# Minibinder variants against membrane-anchored ubiquitin-fold protein 3

A loop phenylalanine, close to an arginine and a histidine on nearby strands, marks the binding site on membrane-anchored ubiquitin-fold protein 3 from Oryza. A 90-residue minibinder meets this surface mainly with its own sheet. Every structure and binding effect here comes from computation, not measurement.

Target sequence: MAGGKEPIEVKFRLFDGTDIGPSKYDPSTTVSALKEFILARWPQDKEITPKTVNDLKLINAGRILENNRTLAESRVPVGEVPGGVITMHVVVRPPQPDKNSEKQLANSPKQNRCGCTIL

Starting binder: QYKVEEEFEDASPEEERIFRRLFRRMRRIIIRLLRKGDYSEIDRMAFRVEVDKNYKAFMRQEVSKGVVYTVAYLIDKNGNVYIGTMRMRQ

Predicted starting complex, target first:
Amino acid sequence: MAGGKEPIEVKFRLFDGTDIGPSKYDPSTTVSALKEFILARWPQDKEITPKTVNDLKLINAGRILENNRTLAESRVPVGEVPGGVITMHVVVRPPQPDKNSEKQLANSPKQNRCGCTIL
Amino acid sequence: QYKVEEEFEDASPEEERIFRRLFRRMRRIIIRLLRKGDYSEIDRMAFRVEVDKNYKAFMRQEVSKGVVYTVAYLIDKNGNVYIGTMRMRQ
Repeated sequence: MAGGKEPIEVKFRLFDGTDIGPSKYDPSTTVSALKEFILARWPQDKEITPKTVNDLKLINAGRILENNRTLAESRVPVGEVPGGVITMHVVVRPPQPDKNSEKQLANSPKQNRCGCTIL
Repeated sequence: QYKVEEEFEDASPEEERIFRRLFRRMRRIIIRLLRKGDYSEIDRMAFRVEVDKNYKAFMRQEVSKGVVYTVAYLIDKNGNVYIGTMRMRQ
């Protein structure tokens, strides 16, 4: 009995070419669970460190994967190449440093009134 | 000669114009490398570019089953991320 068709082997490619994984996942694994895996294993020497699942987007074969879908539902191409590792590109939302940096840069913080746009 | 397909996620027409400009340039580079058979360079290359002082753009490629995928994203000043993809096949 060929029992290997269920696991999907996935690596996550960061923009600088670094890979996290590869690791094997059940097809019922959700995209949000994959993102949690990435957060737990994020390399410490990167310019940007994501903090939550919402700071990450995963892309495979030109498609953005949705958090609440499984690998199976996302139609990840278990390919015509047997035993192939699936590559997912990781996009990270940059951190928002302005709050802390502004405290360090000035003693009199600039107060910007929020402009209301009606459209 | 080459079929090109583009898709955009979460992008307004402004970001789509930026992606199309970047993809037009990337298409030329990819075609040159394909003609030389340099698939490893296509897979390795990455671009980080500032666009119009309002966006940082990032692009990477992969080759899979005879298709070259370009994944690009734009990050604006507020941290919003827009994604574009380009697929090239013969």

Each variant is made from the incumbent, the best design up to that point, and compared with it.

## Y73L

Binder Tyr73, on strand 4, rests against target Val91 and becomes leucine. The predicted binding call is greatly weakened relative to the starting design, which stays the incumbent.

The variant cannot be placed reliably on the target, so there are no new contacts to explain the loss.

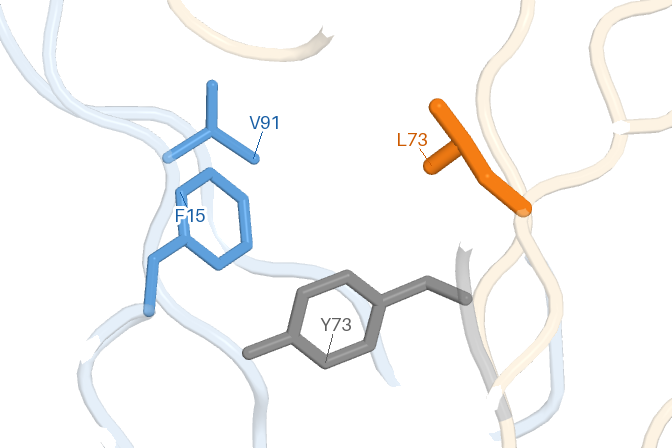
Y73L beside target Phe15 and Val91, with the old side chain in gray, the new one in orange and target residues in blue. Throughout, dashed lines are the polar contacts of just the one model drawn; only those that persist from model to model count as bonds in the text.

## E7K

Binder Glu7, on strand 1, only grazes target Gly62, and lysine reverses its charge. The thing to know about E7K is that it is predicted to strengthen the interaction, so it is carried forward.

Lys7 has no lasting contact with the target, although binder Arg60 now leans on target Arg13. Any benefit is probably indirect, perhaps through the binder's overall charge.

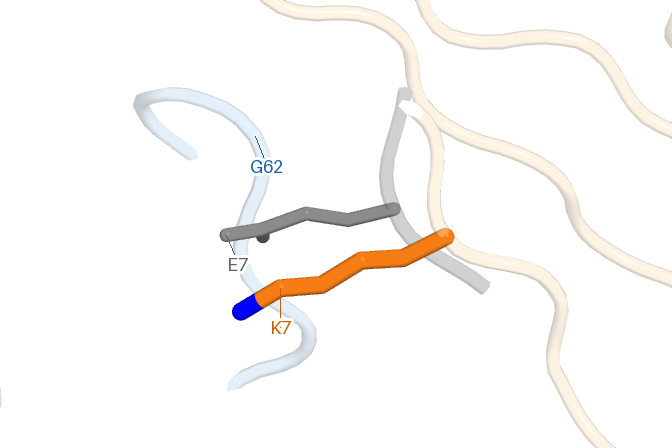
E7K shown with target Gly62.

## R60T/Y73I

Binder Arg60, on strand 3, lies against target Phe15 and the like-charged Arg13, while binder Tyr73 touches target Phe15 and Val91. Against the target, the R60T/Y73I form is predicted to perform worse than the incumbent and is dropped.

The binder repositions, with Thr60 meeting target Phe15 and His89 and Ile73 keeping the tyrosine's partners. Removing a likely charge repulsion is apparently not enough in this pairing, and neither mutation can be blamed alone.

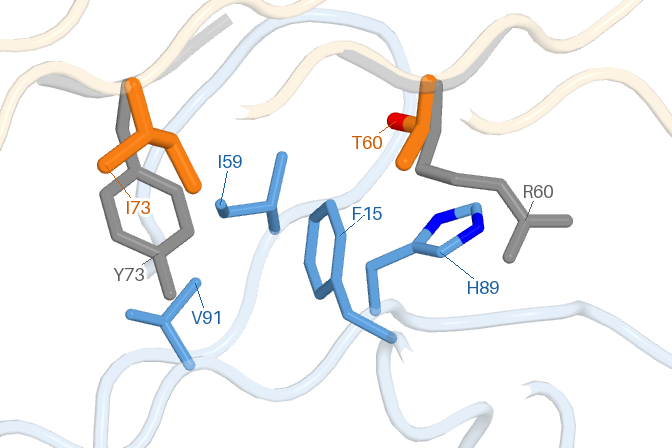
R60T/Y73I among target Phe15, Ile59, His89 and Val91, with the old binder laid onto the new pose.

## E62S/Y73T

Binder Glu62, on strand 3, brushes target Asn60, Ala61, Thr87 and His89, and binder Tyr73 covers target Phe15 and Val91. Both become small hydroxyl-bearing residues. The computed binding call is improved, making this variant the incumbent.

In an adjusted pose, Ser62 fits against target Thr87 and His89 and hydrogen-bonds to the histidine. Thr73 keeps only target Phe15, which binder Val71 now reaches too, while binder Thr85 loses its hydrogen bond to the backbone of target Gly62. Shorter side chains may let the sheet settle more comfortably, though the credit belongs to the pair.

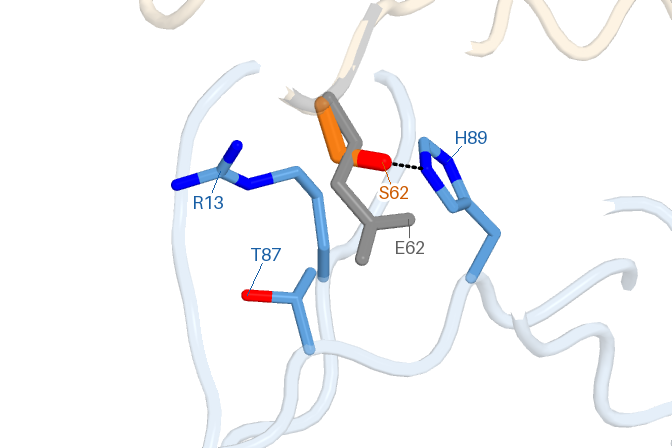
E62S with target Arg13, Thr87 and His89, the old binder superimposed on the new pose.

## K65H/T73M

Binder Lys65, in a loop, touches target Glu80, and binder Thr73 touches target Phe15. In the model, K65H/T73M leaves the strength of the interaction about where it is, and the incumbent stands.

The binder moves, His65 meets target Val81, and Met73 spans target Phe15 and Val91. The methionine's extra reach brings no net gain, although the two mutations could be offsetting each other.

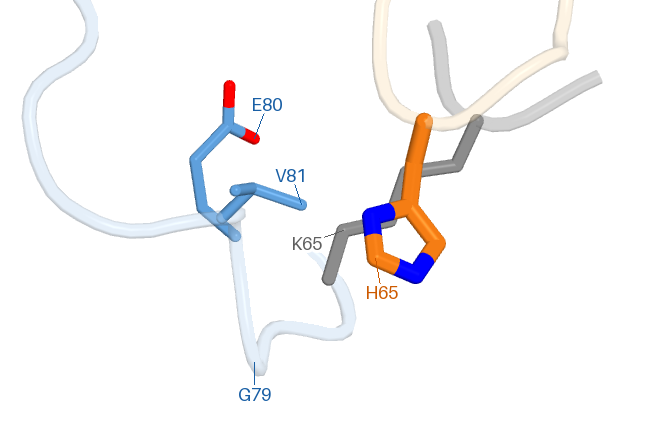
K65H next to target Gly79, Glu80 and Val81.

## E9M/Q61E

Binder Glu9, on strand 1, lies against target Ile64, and binder Gln61, on strand 3, makes a backbone hydrogen bond with target Arg13. The E9M/Q61E form is expected to bind less well than the incumbent and is not kept.

Met9 and Glu61 preserve those interactions in a shifted pose, so the contacts do not explain the decline.

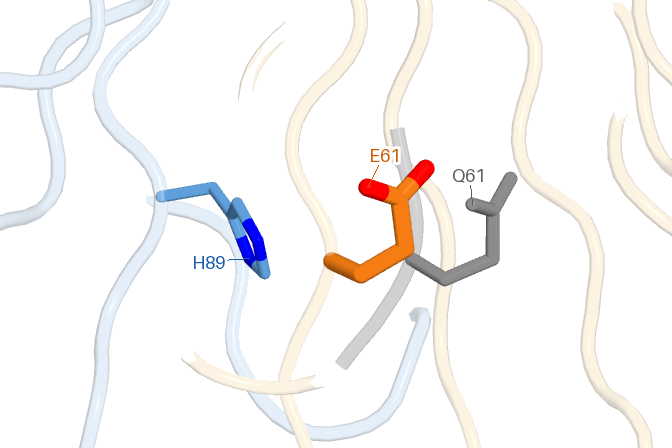
Q61E shown with target His89.

## Y69I/G79T

Binder Tyr69, on strand 4, covers target Ala61 and Gly62, while binder Gly79, on strand 5, just reaches target Pro94. With isoleucine and threonine in their places, predicted binding is sharply weakened, and the incumbent is retained.

No dependable bound arrangement emerges. A flat ring may suit the small residues of that target loop, or the binder may need glycine's flexibility; this variant cannot separate the two.

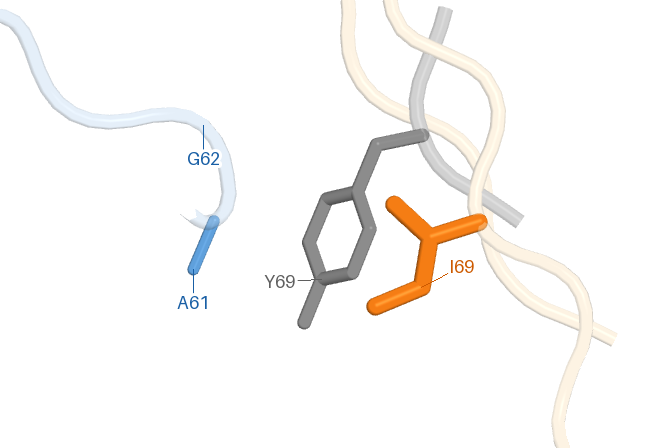
Y69I beside target Ala61 and Gly62, with the variant laid onto the earlier design's pose.

## F47K

Binder Phe47, on strand 2, contacts Cys116 near the target's C-terminus. The thing to know about F47K is that it leaves the modelled interaction about as strong as before, so the incumbent stays.

The binder shifts and Lys47 finds no regular partner, which suggests that the cysteine contact is dispensable.

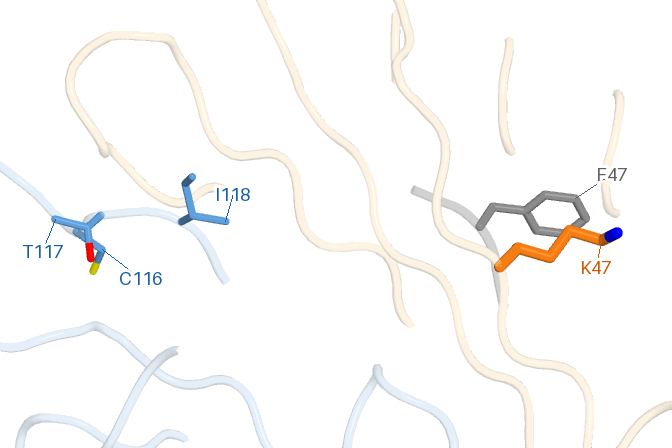
F47K with target Cys116, Thr117 and Ile118.

## V81P

Binder Val81, on strand 5, sits against target Arg93. The proline form is predicted to perform worse than the incumbent and is set aside.

Pro81 touches target Pro94 instead, and as the binder moves, its Val71 leaves target Phe15. Proline lacks a backbone NH and fits poorly in most strands, so local distortion is a plausible cause.

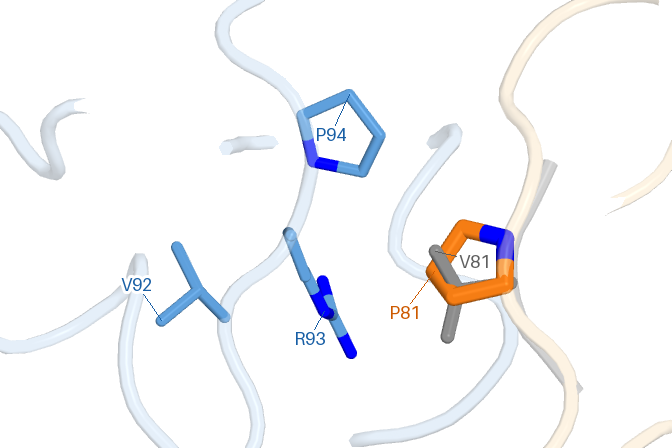
V81P near target Val92, Arg93 and Pro94, with the old binder overlaid on the new pose.

## S64Y

Binder Ser64, on strand 3, hydrogen-bonds to target Glu80 and becomes tyrosine. The computed binding call is severely weakened relative to the incumbent, so serine stays.

The model gives no trustworthy placement for this variant. The likely trouble is a large ring in a space suited to a short side chain.

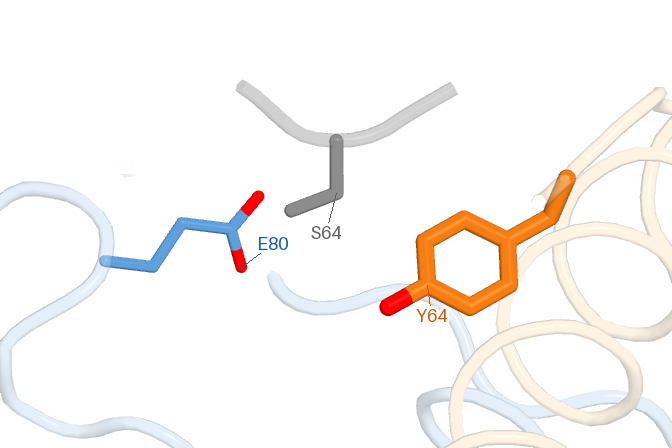
S64Y beside target Glu80, with the variant superimposed on the earlier design's pose.

## E41I/V71W

Binder Glu41, on helix 2, has no persistent target contact, whereas binder Val71, on strand 4, nestles among target Phe15, Ile59 and His89. E41I/V71W is predicted to weaken the interaction greatly and is dropped.

How this variant would sit on the target is unresolved. Tryptophan probably overfills the valine's space, but a cost from E41I cannot be excluded.

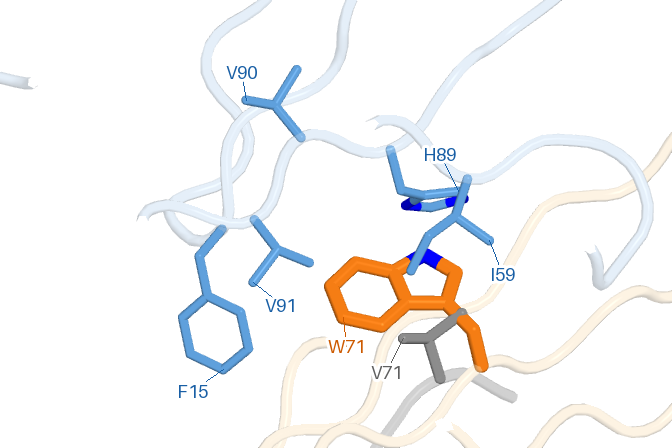
V71W among target Phe15, Ile59, His89, Val90 and Val91.

## I29E/F47L

Binder Ile29, on helix 1, does not consistently touch the target, and binder Phe47 meets target Cys116. The I29E/F47L form is computed to perform far worse than the incumbent and is not kept.

Neither new residue holds a target contact, and the repositioned binder loses the contact between its Val81 and target Arg93. Since F47K is tolerated, suspicion falls on I29E, whose charge may disturb the binder's own hydrophobic packing.

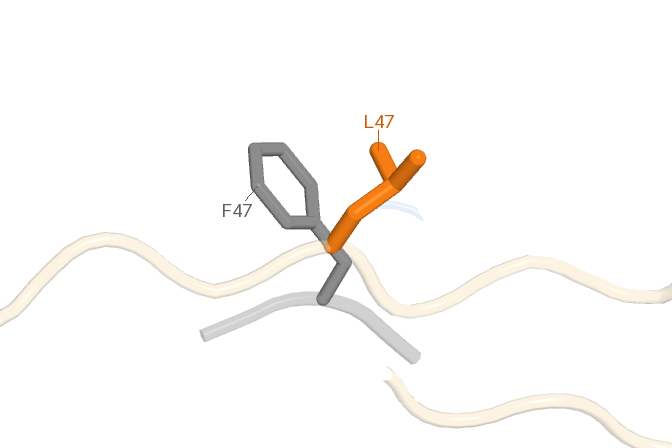
F47L with the old binder laid onto the new pose and no target residue near enough to draw.

## D43Y

Binder Asp43, on helix 2, holds target Arg13 through a salt bridge and a backbone hydrogen bond. With tyrosine here, the predicted binding call is weakened, and the incumbent keeps its aspartate.

Tyr43 retains the backbone bond, leans on target Arg13 and hydrogen-bonds to target Lys11 and Thr87. However, the salt bridge is gone, and binder Val71 loses target Phe15. A negative charge seems worth more at this basic patch than added neutral contacts.

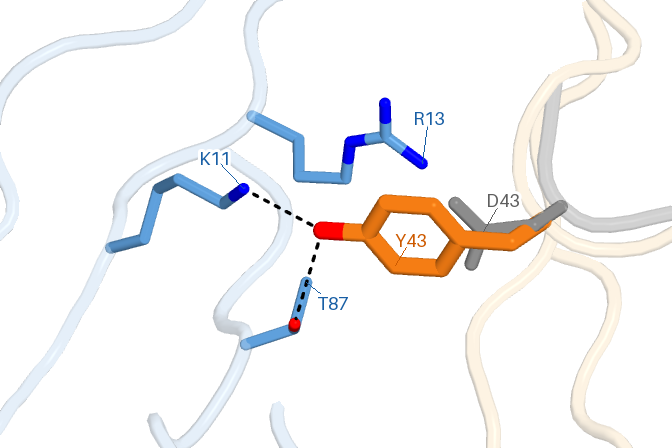
D43Y with target Lys11, Arg13 and Thr87.

## R60I/T73Q

Binder Arg60 now touches target Arg13, Phe15 and His89 and hydrogen-bonds to the backbone of target Leu14; binder Thr73 rests on target Phe15. The thing to know about R60I/T73Q is that it weakens the predicted interaction, leaving the incumbent in place.

Ile60 keeps the packing but gives up the charge and the hydrogen bond. Gln73 adds target Val91 and a hydrogen bond to the backbone of target Val92. Binder Thr85 regains its bond to target Gly62, while binder Val81 loses target Arg93. These mixed changes point to no single cause.

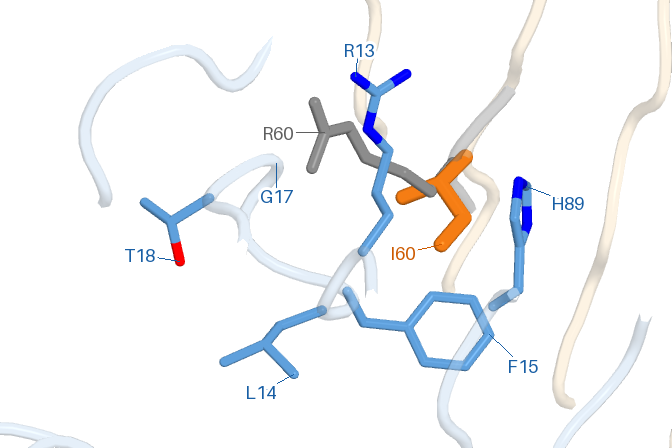
R60I among target Arg13, Leu14, Phe15, Gly17, Thr18 and His89.

## K56R/R60T

On strand 3, binder Lys56 only skims target Leu105, while binder Arg60 lies against target Phe15 and His89, bonds to the Leu14 backbone and brings its charge close to Arg13. Against the target, the K56R/R60T form is predicted to perform far better, and it becomes the incumbent.

Arg56 forms a salt bridge with target Glu47 and lies along target Ile48. Thr60 touches target Arg13 and Phe15 and hydrogen-bonds to target His89. In the new pose, binder Ala46 reaches target Asp16, and binder Arg48 and Phe58 reach target Glu47. Binder Val71 and Thr73 leave target Phe15, and binder Ile83 leaves target Lys57.

The gain plausibly combines a new charge pair with relief of repulsion. Neither mutation is tested alone, and the decline with R60T/Y73I shows that Thr60 does not guarantee a benefit.

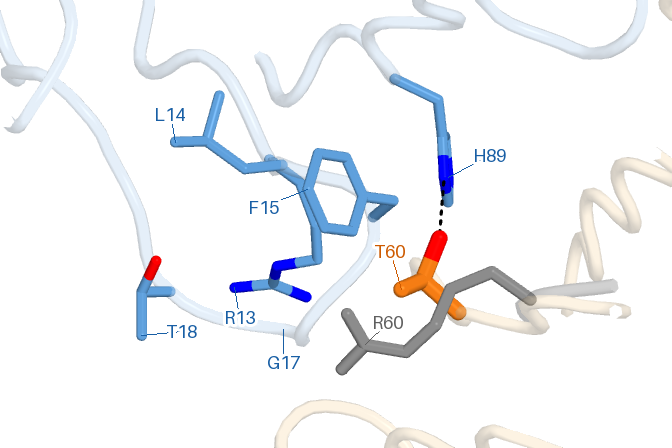
R60T among target Arg13, Leu14, Phe15, Gly17, Thr18 and His89.

## V81T

Binder Val81, still against target Arg93, becomes the similarly shaped threonine. The predicted binding call is essentially unchanged, and the incumbent keeps valine.

Thr81 preserves the contact, and binder Thr73 picks up target Val91. A small, branched, strand-friendly residue appears sufficient here, with or without a hydroxyl.

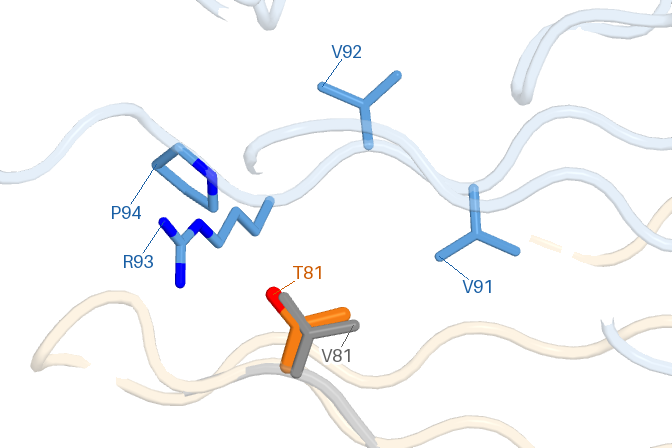
V81T beside target Val91, Val92, Arg93 and Pro94.

## S64D

In the current incumbent, binder Ser64 no longer has a settled target partner. S64D is expected to leave the interaction much as it is and is not adopted.

Asp64 also finds no partner, and binder Ala46 slips off target Asp16. A short polar residue seems acceptable here, although the comparison with tyrosine spans different incumbents.

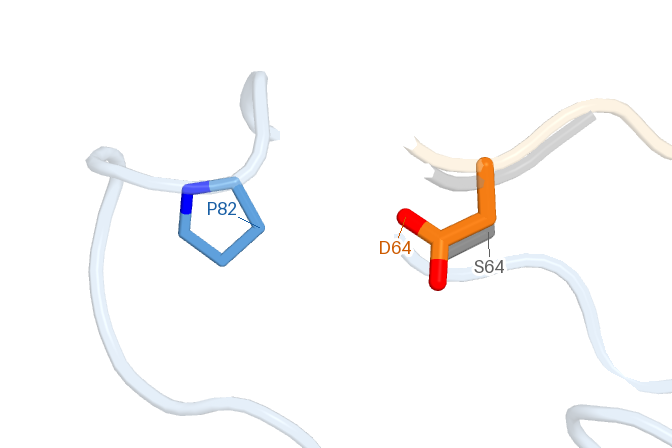
S64D near target Pro82, with the old binder overlaid on the new pose.

## E50K

Binder Glu50, on strand 2, makes no sustained contact with the target. The charge-reversed E50K form is predicted to perform on a par with the incumbent, which is retained.

The binder moves, but Lys50 remains unengaged, so the sign of this charge probably matters little.

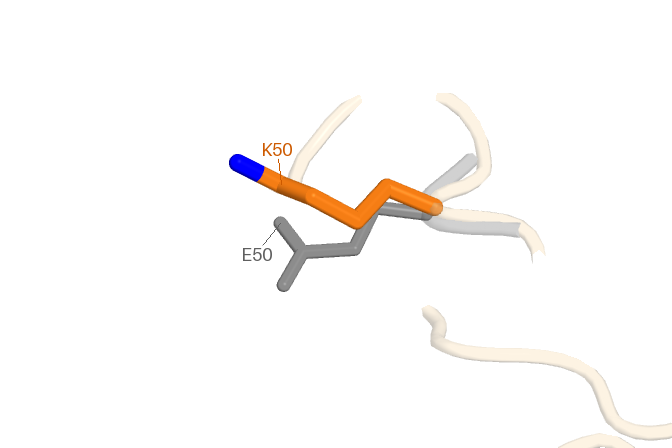
E50K with the old binder superimposed on the new pose and no target residue within drawing range.

## R48K/F58I

Binder Arg48, on strand 2, lies against target Glu47 and Leu119 and forms a salt bridge with the glutamate. Binder Phe58, on strand 3, touches target Phe15, Glu47 and Ile48. R48K/F58I weakens the computed interaction and is not carried forward.

In a shifted pose, Lys48 keeps only the salt bridge and Ile58 only target Phe15. Thinner packing around target Glu47 and Ile48 is the likely cost, with each mutation's share unknown.

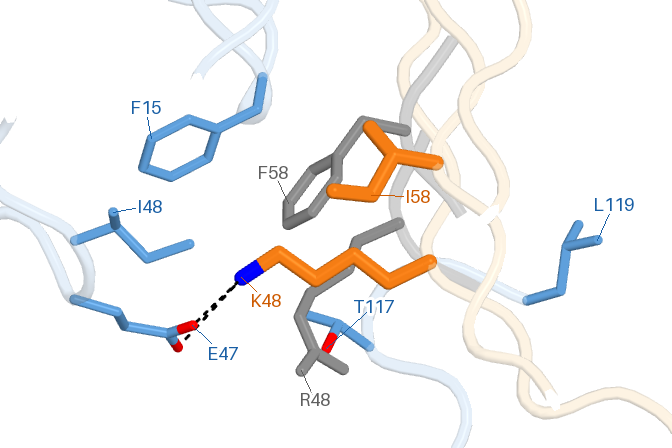
R48K/F58I with target Phe15, Glu47, Ile48, Thr117 and Leu119.

## E7K/K56R/R60T/E62S/Y73T

The best design overall carries these five mutations and is predicted to bind far better than the start, in a confidently modelled complex.

Final binder: QYKVEEKFEDASPEEERIFRRLFRRMRRIIIRLLRKGDYSEIDRMAFRVEVDKNYRAFMTQSVSKGVVYTVATLIDKNGNVYIGTMRMRQ

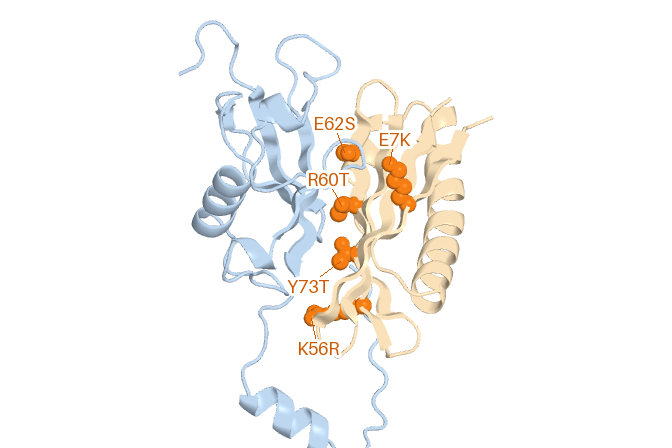
The whole final complex, with the target in pale blue, the binder in pale orange and side chains that differ from the start as orange spheres.

## What the target wants from a binder

The predictions favor compact side chains at the centre of the binder's sheet. Binder Thr60 and Ser62 offer hydrogen bonds to target His89, and binder Val71 fits against target Ile59 and His89. Nearby, aromatic Phe58 links target Phe15 to the target loop holding Glu47 and Ile48. Binder position 73 follows no simple size rule and is best judged together with its neighbours.

Around that centre, the models favor complementary charge: binder Asp43 for target Lys11 and Arg13, and binder Arg48 and Arg56 for target Glu47. At the edges, they retain binder Tyr69 over target Ala61 and accept valine or threonine at binder position 81 against target Arg93. Binder positions 47 and 50 tolerate lysine.

On the binder, the predictions argue against proline at 81, tyrosine at 43 or 64, and leucine at 73 in the starting background. Less certainly, because the evidence comes from paired mutations, they disfavor great bulk at 71, a charge at 29, and trimming the large side chains at 48, 58 and 69.